The target, a phage tail assembly protein: MARYDHEKLIEGLNNLTGFDFTKAELRVRREGDVMPDITFSKRFQAEIAAIALKESAKVLMTMPISDFAEMCAEVGVFLLRGSAEKKGLHLDNNAEELPSDLESAEA

The starting antibody Fv: VH: QVQLVQSGAEVKKPGASVKVSCKASGYTFTDYAIQWVRQAPGQGLEWMGEIFPSVGFAEYTENFKDRVTMTRDTSTSTVYMELSSLRSEDTAVYYCARDKQVSSHYYALDVWGQGTLVTVSS VL: DIQMTQSPSSLSASVGDRVTITCGASENILIAVNWYQQKPGKAPKLLIYGASNLEDGVPSRFSGSGSGTDFTLTISSLQPEDFATYYCQNNLTDELTFGQGTKVEIK

Computed backbone of the complex, before any changes:
């Protein structure tokens, strides 16, 4: 597998639940991953991508290293974006900027 | 309509090899992993390994890794399992099964071949 | 490796009886359990996936429950065609381990 489908990955990530997170974590912890925050583990990120893409993580790991690293990074960014939204900072995708009040407070 | 059809029964002597085929039809062959499971007479099910037809990557359990090779031919939608250095305890029915890739959370063996009896006798 | 231990190893029951088969996992596998039915001389058939999800075409008298380490397959009203051996299977890890089987005999 030379590359992965970026659009399919994003669509799949949006359909995942906390069960998918927990299952992926148990899989990688059992295989010896000791990362304190599992969301930074490349092996975990690959498991999440596998669920989202409906592929085996082992198949995904046959990709060239640059494609694999890009895929894992997209998962990592997706998980962080959800955290930012929980803090009440909602970025308007159509506006591409933070609200003026927030920008002033942070300046 | 989804089917896995396996090759016929084999009788082998100890030390020989056997190659069992499993032909898939009724679905996109490269979208699903194929698992191999064997069952000795009167015994339970023993998982042997899996192959991913899209890339040809295969993985085997520790008990079989030195004696088993799984391959596929995408042009005929067929997987093969070859077991070498046969012993009498390898007498079993060998099954191929499609690994259902559930969109949300689960893998399960939803379609099975009819089984191939391999008899190893001196 | 995750070991799956079934109980009982065999049982006899009458048509119409409620039958319960249990499966214990050696460690937490969430709900990653499948159940299969195998009739004599036939390949196994998937009944339940993900502990409780009924495979298409399986009669509604079959049900599954449990999470963590303790799982149950129930046949609410045993029918003559349910004479078979039943297997649970770990599906959390890459090594797909089966329970030893439970033989159900119709009396």
């Amino acid at each position: 597998m030379a590359r992965y489908d970026h659009e399919k990955l994003i669509e799949g990530l949006n359909n995942l639940t906390g069960f998918d997170f927990t299952k992926a974590e148990l899989r990688v912890r059992r295989e010896g991953d000791v990362m304190p925050d599992i969301t930074f583990s490349k092996r975990f990120q690959a498991e999440i991508a596998a669920i989202a893409l409906k592929e085996s993580a082992k198949v995904l790991m046959t990709m060239p290293i640059s494609d694999f690293a890009e895929m894992c990074a997209e998962v990592g960014v997706f998980l962080l974006r959800g955290s930012a939204e929980k803090k009440g900072l909602h970025l308007d995708n159509n506006a591409e900027e933070l609200p003026s009040d927030l920008e002033s407070a942070e300046a | 309509q989804v089917q896995l059809v396996q090759s016929g029964a084999e009788v082998k002597k100890p030390g020989a090899s056997v190659k069992v085929s499993c032909k898939a039809s009724g679905y996109t062959f490269t979208d699903y992993a194929i698992q191999w499971v064997r069952q000795a007479p009167g015994q339970g099910l023993e998982w042997m390994g899996e192959i991913f037809p899209s890339v040809g990557f295969a993985e085997y359990t520790e008990n079989f890794k030195d004696r088993v090779t799984m391959t596929r031919d995408t042009s005929t939608s067929t997987v093969y399992m070859e077991l070498s250095s046969l012993r009498s305890e390898d007498t079993a029915v060998y099954y191929c099964a499609r690994d259902k890739q559930v969109s949300s959370h689960y893998y399960a063996l939803d379609v099975w071949g009819q089984g191939t009896l391999v008899t190893v006798s001196s | 490796d995750i070991q799956m231990t079934q109980s009982p190893s065999s049982l006899s029951a009458s048509v119409g009886d409620r039958v319960t088969i249990t499966c214990g996992a050696s460690e937490n596998i969430l709900i990653a359990v499948n159940w299969y039915q195998q009739k004599p001389g036939k390949a196994p058939k998937l009944l339940i996936y993900g502990a409780s999800n009924l495979e298409d075409g399986v009669p509604s008298r079959f049900s599954g429950s449990g999470s963590g380490t303790d799982f149950t397959l129930t046949i609410s009203s045993l029918q003559p065609e349910d004479f078979a051996t039943y297997y649970c299977q770990n599906n959390l890890t890459d090594e797909l381990t089966f329970g030893q089987g439970t033989k159900v005999e119709i009396k």

The site was a mostly helical, positively charged surface. In the starting design, the light chain lay along the target helix carrying Phe19, Lys23, Leu26, Arg27 and Arg30. Heavy-chain CDR-H2 covered the target's Ser56, Lys58 and Val59, while CDR-H3 reached its Phe19, Asp20, Lys23 and Lys54.

Every structure and binding outcome here was computed rather than measured. Residues are numbered sequentially along each chain, not by an antibody scheme.

## Round 1: light-chain 27 and 31

Light-chain E27W+I31W was predicted to diminish binding relative to the starting design. In CDR-L1, Glu27 had formed a salt bridge with the target's Arg30, and Ile31 had rested on its Phe19. The variant had no reliable pose, so lost charge pairing and crowding by the tryptophans were both possible causes.

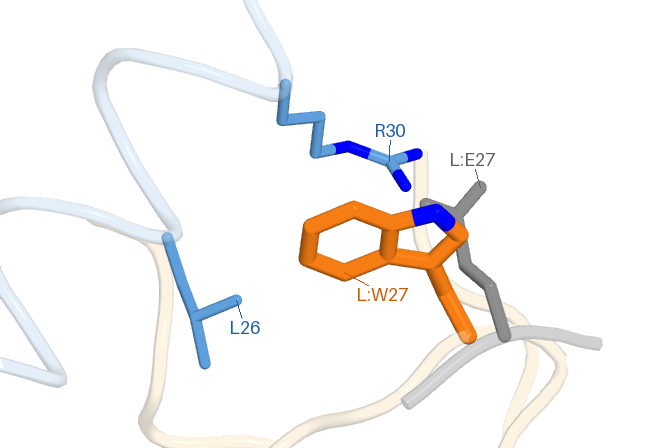
Light-chain E27W near target Leu26 and Arg30, with the old side chain gray, the new one orange and target residues blue. Only one of the repeated predictions is pictured each time, with dashes for its possible hydrogen bonds; some don't hold up in repeat predictions, and the text doesn't count them.

## Round 2: both chains

Heavy-chain E50D+F57N with light-chain L30E+L92I came out behind in the prediction. Heavy-chain Glu50 and Phe57 had engaged the target's Lys58, while the two leucines had flanked its Leu26. The model could not place the variant confidently, and no single mutation could be blamed.

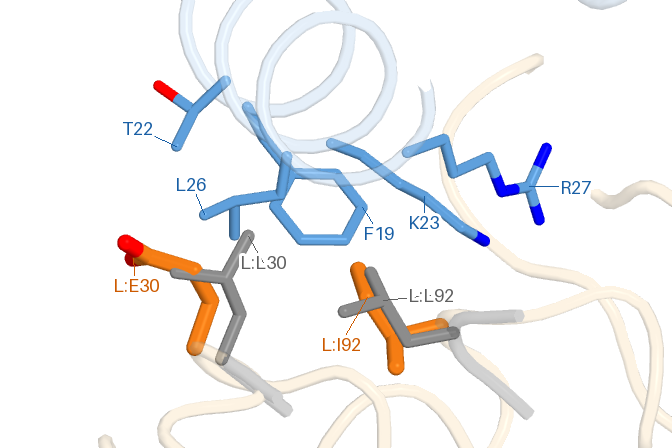
Light-chain L30E+L92I with target Phe19, Thr22, Lys23, Leu26 and Arg27.

## Round 3: light-chain 92

Light-chain L92D was expected to reduce affinity. Leu92, in CDR-L3, had packed against the target's Leu26 and Arg27 and made a backbone hydrogen bond to that arginine. Aspartate gave no dependable pose, suggesting that nonpolar contact mattered more here than a charge complementary to the arginine.

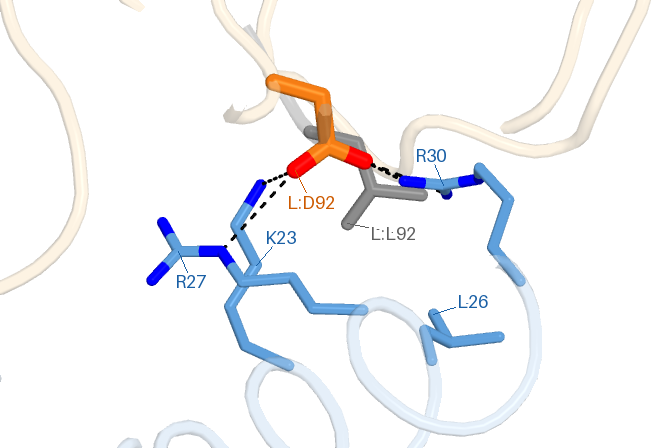
Light-chain L92D among target Lys23, Leu26, Arg27 and Arg30.

## Round 4: light-chain 32

Light-chain A32Y was predicted to boost binding and became the current lead. Alanine had made no lasting contact from this CDR-L1 position, whereas tyrosine reached the target's Lys23. An aromatic ring suits lysine's long hydrocarbon stem, and this apparently outweighed the loss of heavy-chain His105 and Tyr106 contacts with target Phe19, and of a His105 hydrogen bond to Lys23.

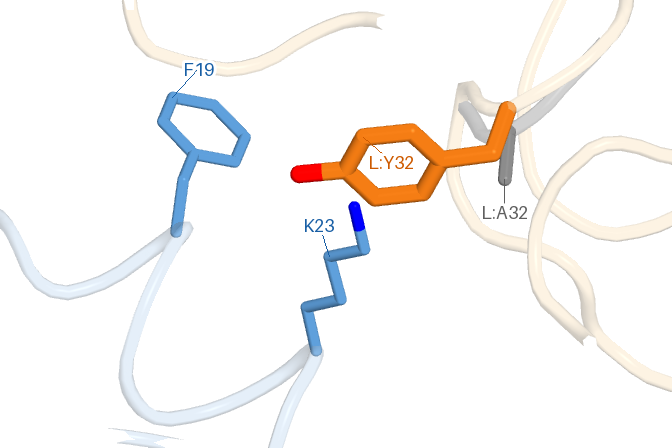
Light-chain A32Y beside target Phe19 and Lys23.

## Round 5: light-chain 92

With light-chain L92K, predicted binding fell sharply below the current lead, and no trustworthy pose emerged. Lysine would bring positive charge close to the target's Arg27, but since aspartate had also fared poorly, losing leucine's hydrophobic packing was the likelier shared cause.

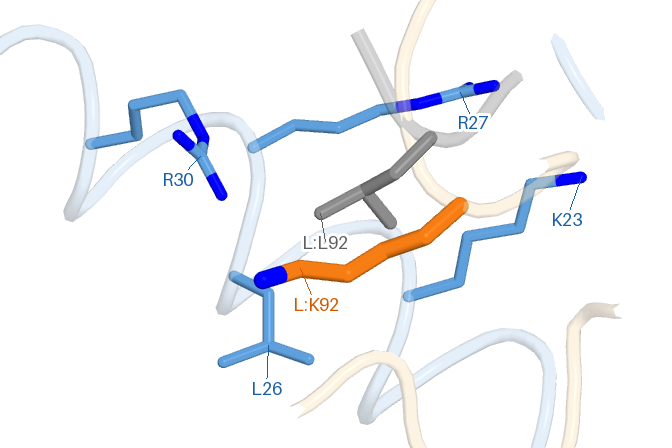
Light-chain L92K among target Lys23, Leu26, Arg27 and Arg30.

## Round 6: heavy-chain 55 and 105

Heavy-chain V55M+H105E came out far behind in the prediction. Val55 had sat against the target's Val59, and His105 had hydrogen-bonded to its Asp20. Glutamate might repel that aspartate and methionine might fit badly, but the uncertain pose left both ideas open.

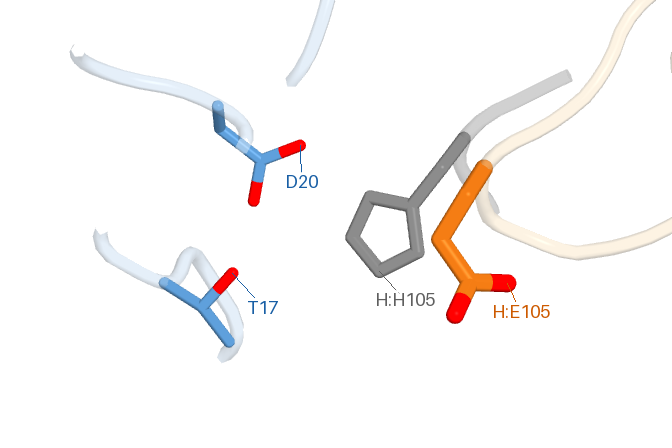
Heavy-chain H105E near target Thr17 and Asp20, with the variant laid onto the earlier design's pose.

## Round 7: heavy-chain 101 and 107

Heavy-chain Q101R+Y107A was expected to enhance affinity, and both CDR-H3 mutations were carried forward. Arg101 packed against the target's Lys54 as glutamine had, while alanine gave up tyrosine's glancing contact with it. These small differences did not explain the gain.

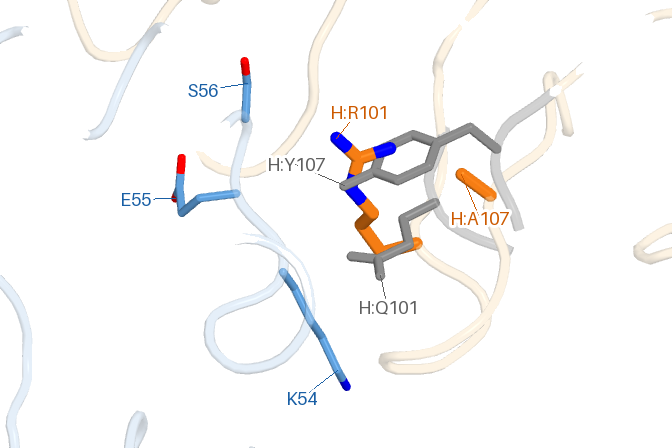
Heavy-chain Q101R+Y107A by target Lys54, Glu55 and Ser56.

## Round 8: light-chain 92 and 94

Light-chain L92Q+D94Q was predicted to diminish binding greatly, leaving no credible pose. Asp94 had bridged the target's Arg27 and Lys58, and neutral glutamine cannot form salt bridges. Leu92's hydrophobic side chain went too, so either loss could have been responsible.

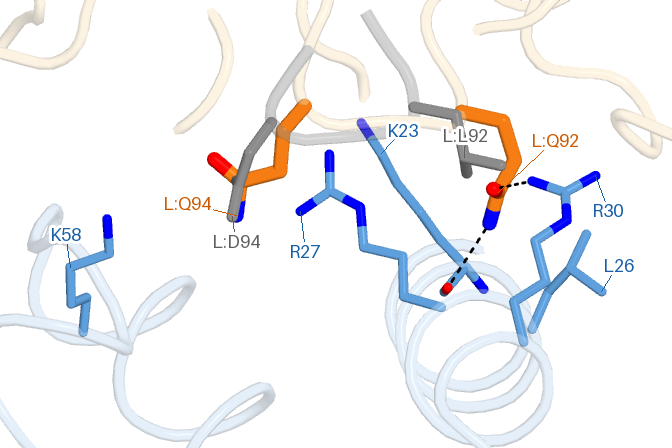
Light-chain L92Q+D94Q with target Lys23, Leu26, Arg27, Arg30 and Lys58.

## Round 9: light-chain 32

The light-chain reversion Y32A came out behind the current lead in the prediction. Tyr32 had packed on the target's Lys23 and hydrogen-bonded to its Phe19 backbone, whereas alanine only grazed Lys23. Light-chain Leu92 picked up contact with that lysine, but heavy-chain Arg101 lost its packing on target Lys54. The result supported Round 4.

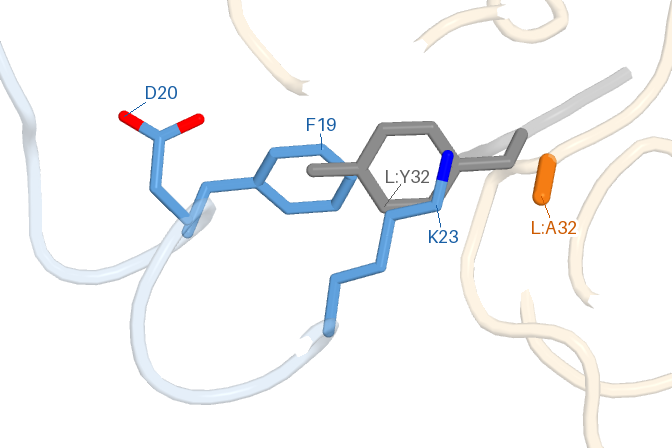
Light-chain Y32A beside target Phe19, Asp20 and Lys23.

## Round 10: heavy-chain 105 and light-chain 92

Heavy-chain H105Y with light-chain L92M was expected to reduce affinity. His105 had touched the target's Leu16 and hydrogen-bonded to its Asp20, and tyrosine kept neither contact. Met92 retained target Leu26 and the backbone bond to Arg27, but traded packing on Arg27 for Lys23. Losing histidine looked the likelier cost, though it was not tested alone.

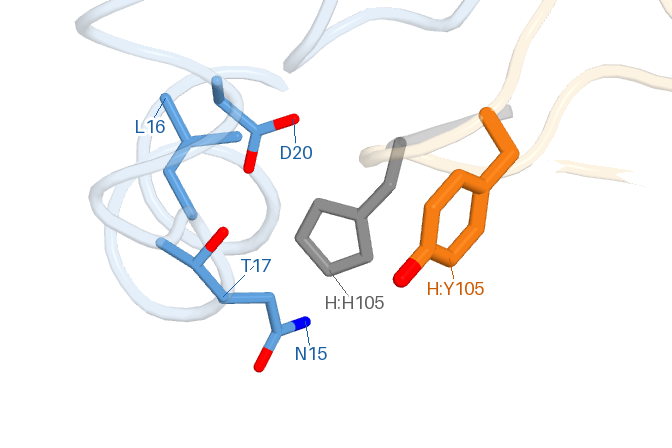
Heavy-chain H105Y near target Asn15, Leu16, Thr17 and Asp20.

## Round 11: light-chain 28

Light-chain N28I was predicted to diminish binding. Both side chains merely brushed the target's Leu26, so the added hydrophobicity bought no new packing. Light-chain Ile2 also lost contact with target Arg30, perhaps through a small shift in the fit.

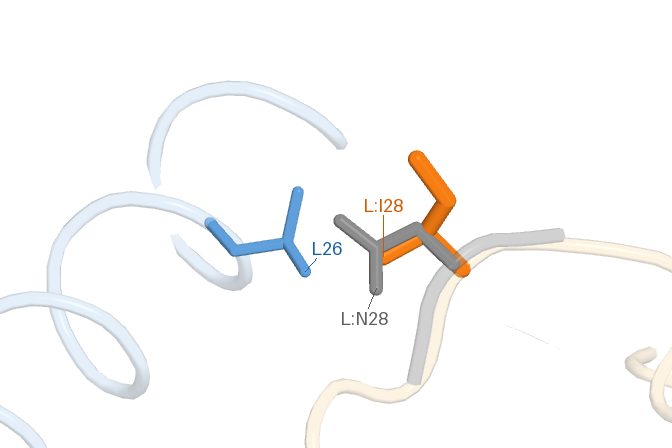
Light-chain N28I beside target Leu26.

## Round 12: CDR-H3 and CDR-L1

Heavy-chain S104R+H105L with light-chain I31L+Y32I came out behind in the prediction. Arg104 only skimmed the target, and Leu105 lost histidine's hold on target Leu16 and Asp20. Light-chain Leu31 and Ile32 both touched target Phe19, but tyrosine's hydrogen bond to its backbone was gone. The lost polar contacts may have contributed.

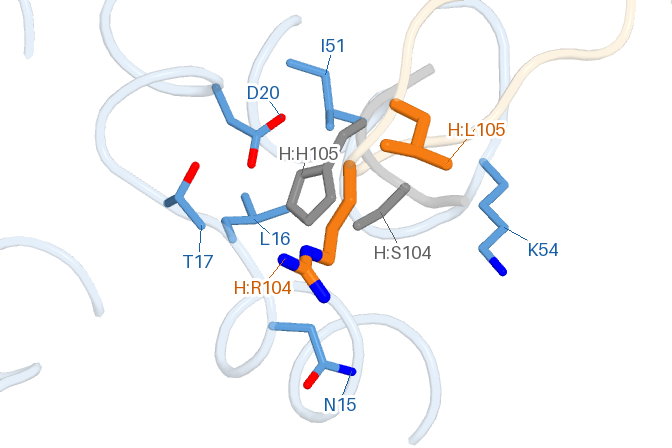
Heavy-chain S104R+H105L with target Asn15, Leu16, Thr17, Asp20, Ile51 and Lys54.

## Round 13: heavy-chain 104

Heavy-chain S104Y was predicted to boost binding and became the current lead. Serine had made only faint contacts, while tyrosine packed against the target's Gly12, Asn15, Leu16, Ala52 and Lys54. Its broad ring seemed to fill underused space, enough to offset heavy-chain Arg101 now lying near the like charge of target Lys23.

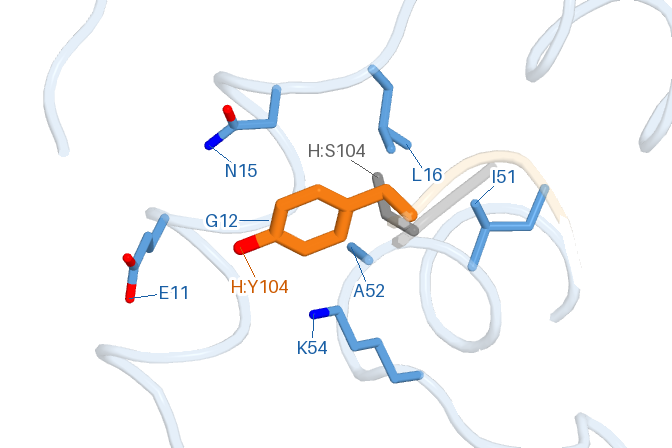
Heavy-chain S104Y among target Gly12, Asn15, Leu16, Ala52 and Lys54.

## Round 14: heavy-chain 101

Expected affinity dropped steeply with heavy-chain R101Y. Tyrosine still packed on the target's Lys54 and removed the charge conflict with Lys23, but lost arginine's hydrogen bond to the target's Glu55 backbone. Light-chain Leu30 also slipped off Lys23. Arginine's long reach and hydrogen-bond donors probably mattered more than packing alone.

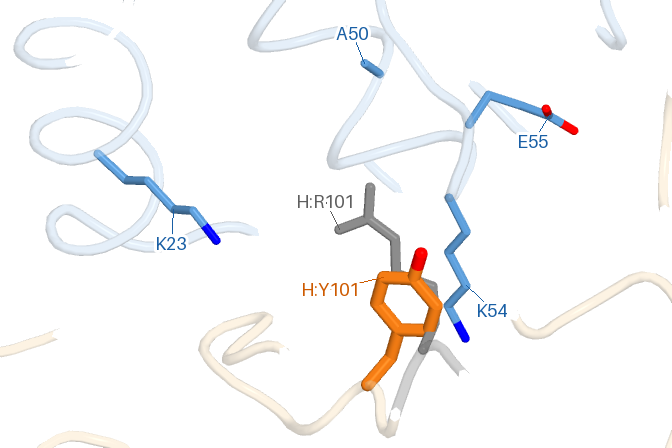
Heavy-chain R101Y with target Lys23, Ala50, Lys54 and Glu55.

## Round 15: light-chain 30

Light-chain L30I left predicted binding about the same and was not kept. Isoleucine preserved leucine's contacts with the target's Thr22, Lys23 and Leu26 and added Phe19. The patch seemed to accept either branched hydrophobic side chain.

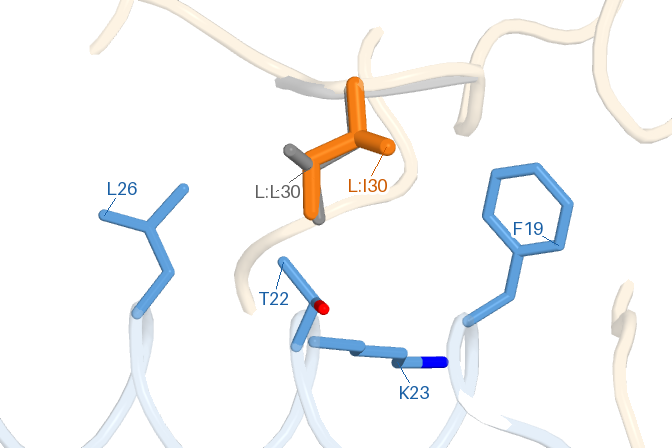
Light-chain L30I against target Phe19, Thr22, Lys23 and Leu26.

## Round 16: CDR-H2 and CDR-H3

Heavy-chain S54E+F57L+E59P+A107D came out ahead in the prediction, and all four mutations joined the current lead. Leu57 and Pro59 still packed on the target's Lys58, although Glu59's salt bridge was gone and Glu54 sat near the like-charged target Glu55.

Asp107 lightly touched target Lys23, while heavy-chain Arg101 no longer lay close to that lysine and gained a hydrogen bond to the target's Ile51 backbone. Light-chain Ile31 lost contact with target Phe19. A better-seated arginine might explain the gain, but no mutation could be credited alone.

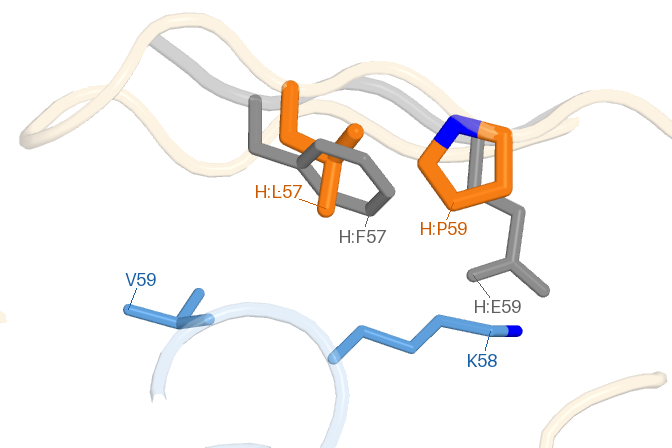
Heavy-chain F57L+E59P beside target Lys58 and Val59.

## Round 17: heavy-chain 55

Heavy-chain V55T was expected to reduce affinity. Valine had packed against the target's Met1 and Val59, whereas threonine kept only a faint touch on Val59, which heavy-chain Leu57 now contacted. The two side chains are similar in shape, so the hydroxyl probably suited this nonpolar spot poorly.

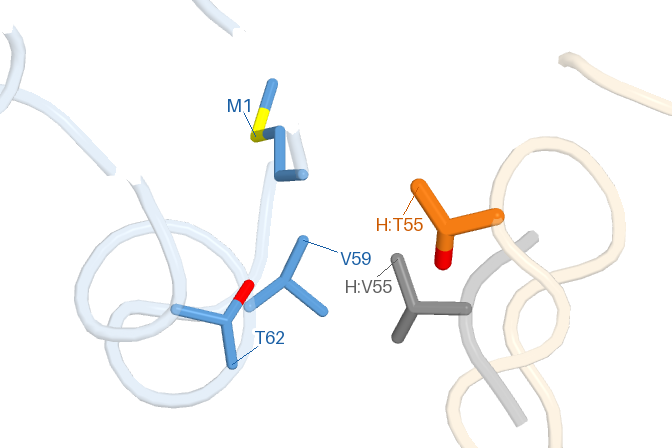
Heavy-chain V55T near target Met1, Val59 and Thr62.

## Round 18: heavy-chain 104

Heavy-chain Y104N was predicted to diminish binding. Asparagine held none of tyrosine's contacts, and heavy-chain Arg101 lost its bond to the target's Glu55 backbone. Light-chain Leu92 also stopped packing on target Arg27, though Ile31 regained Phe19. Like serine, asparagine seemed too small to fill the space.

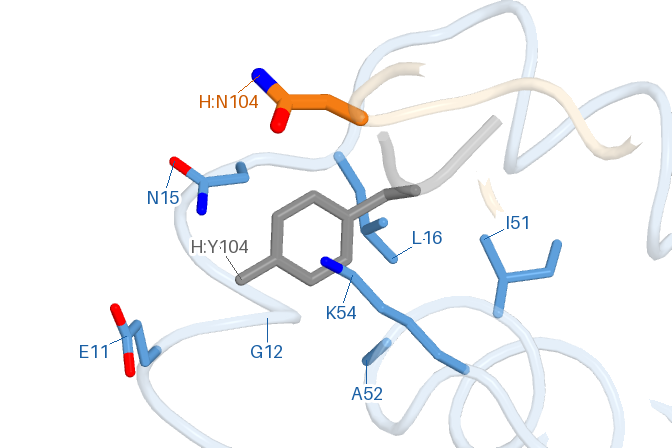
Heavy-chain Y104N among target Gly12, Asn15, Leu16, Ala52 and Lys54.

## The resulting design

The best design came from Round 16: VH: QVQLVQSGAEVKKPGASVKVSCKASGYTFTDYAIQWVRQAPGQGLEWMGEIFPEVGLAPYTENFKDRVTMTRDTSTSTVYMELSSLRSEDTAVYYCARDKRVSYHYDALDVWGQGTLVTVSS VL: DIQMTQSPSSLSASVGDRVTITCGASENILIYVNWYQQKPGKAPKLLIYGASNLEDGVPSRFSGSGSGTDFTLTISSLQPEDFATYYCQNNLTDELTFGQGTKVEIK

It carried light-chain A32Y and heavy-chain S54E+F57L+E59P+Q101R+S104Y+Y107D. It came out far ahead of the starting design in the prediction, with a confidently modelled interface.

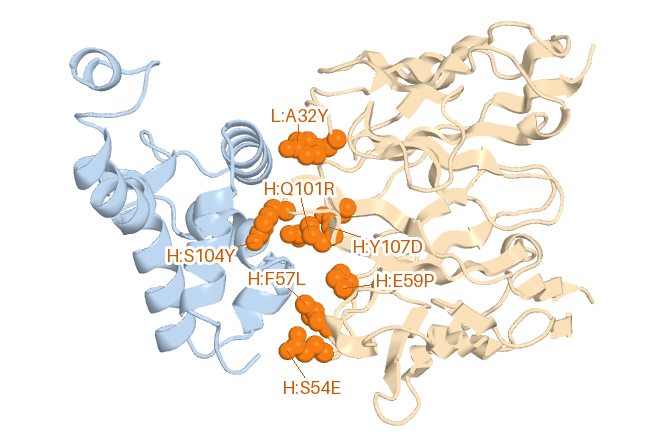
The whole final complex, with the target pale blue, the binder pale orange and side chains that differ from the start as orange spheres.

## What this target wants

The predictions favored tyrosine at two positions where small residues had made little contact: light-chain 32, against target Phe19 and Lys23, and heavy-chain 104, between target Leu16 and Lys54. They also favored arginine at heavy-chain 101, hydrogen-bonded to the target backbone at Ala50, Ile51 and Glu55.

Nonpolar contacts suited leucine at light-chain 92, leucine or isoleucine at light-chain 30, and valine at heavy-chain 55. Heavy-chain His105 at target Asp20, light-chain Glu27 at Arg30, and light-chain Asp94 between Arg27 and Lys58 also looked worth keeping, though they were only changed alongside other residues.

The predictions argued against either charge at light-chain 92, threonine at heavy-chain 55, and small side chains in place of the two tyrosines. They did not reward bulk or hydrophobicity everywhere, since tyrosine at heavy-chain 101 and isoleucine at light-chain 28 both fell behind.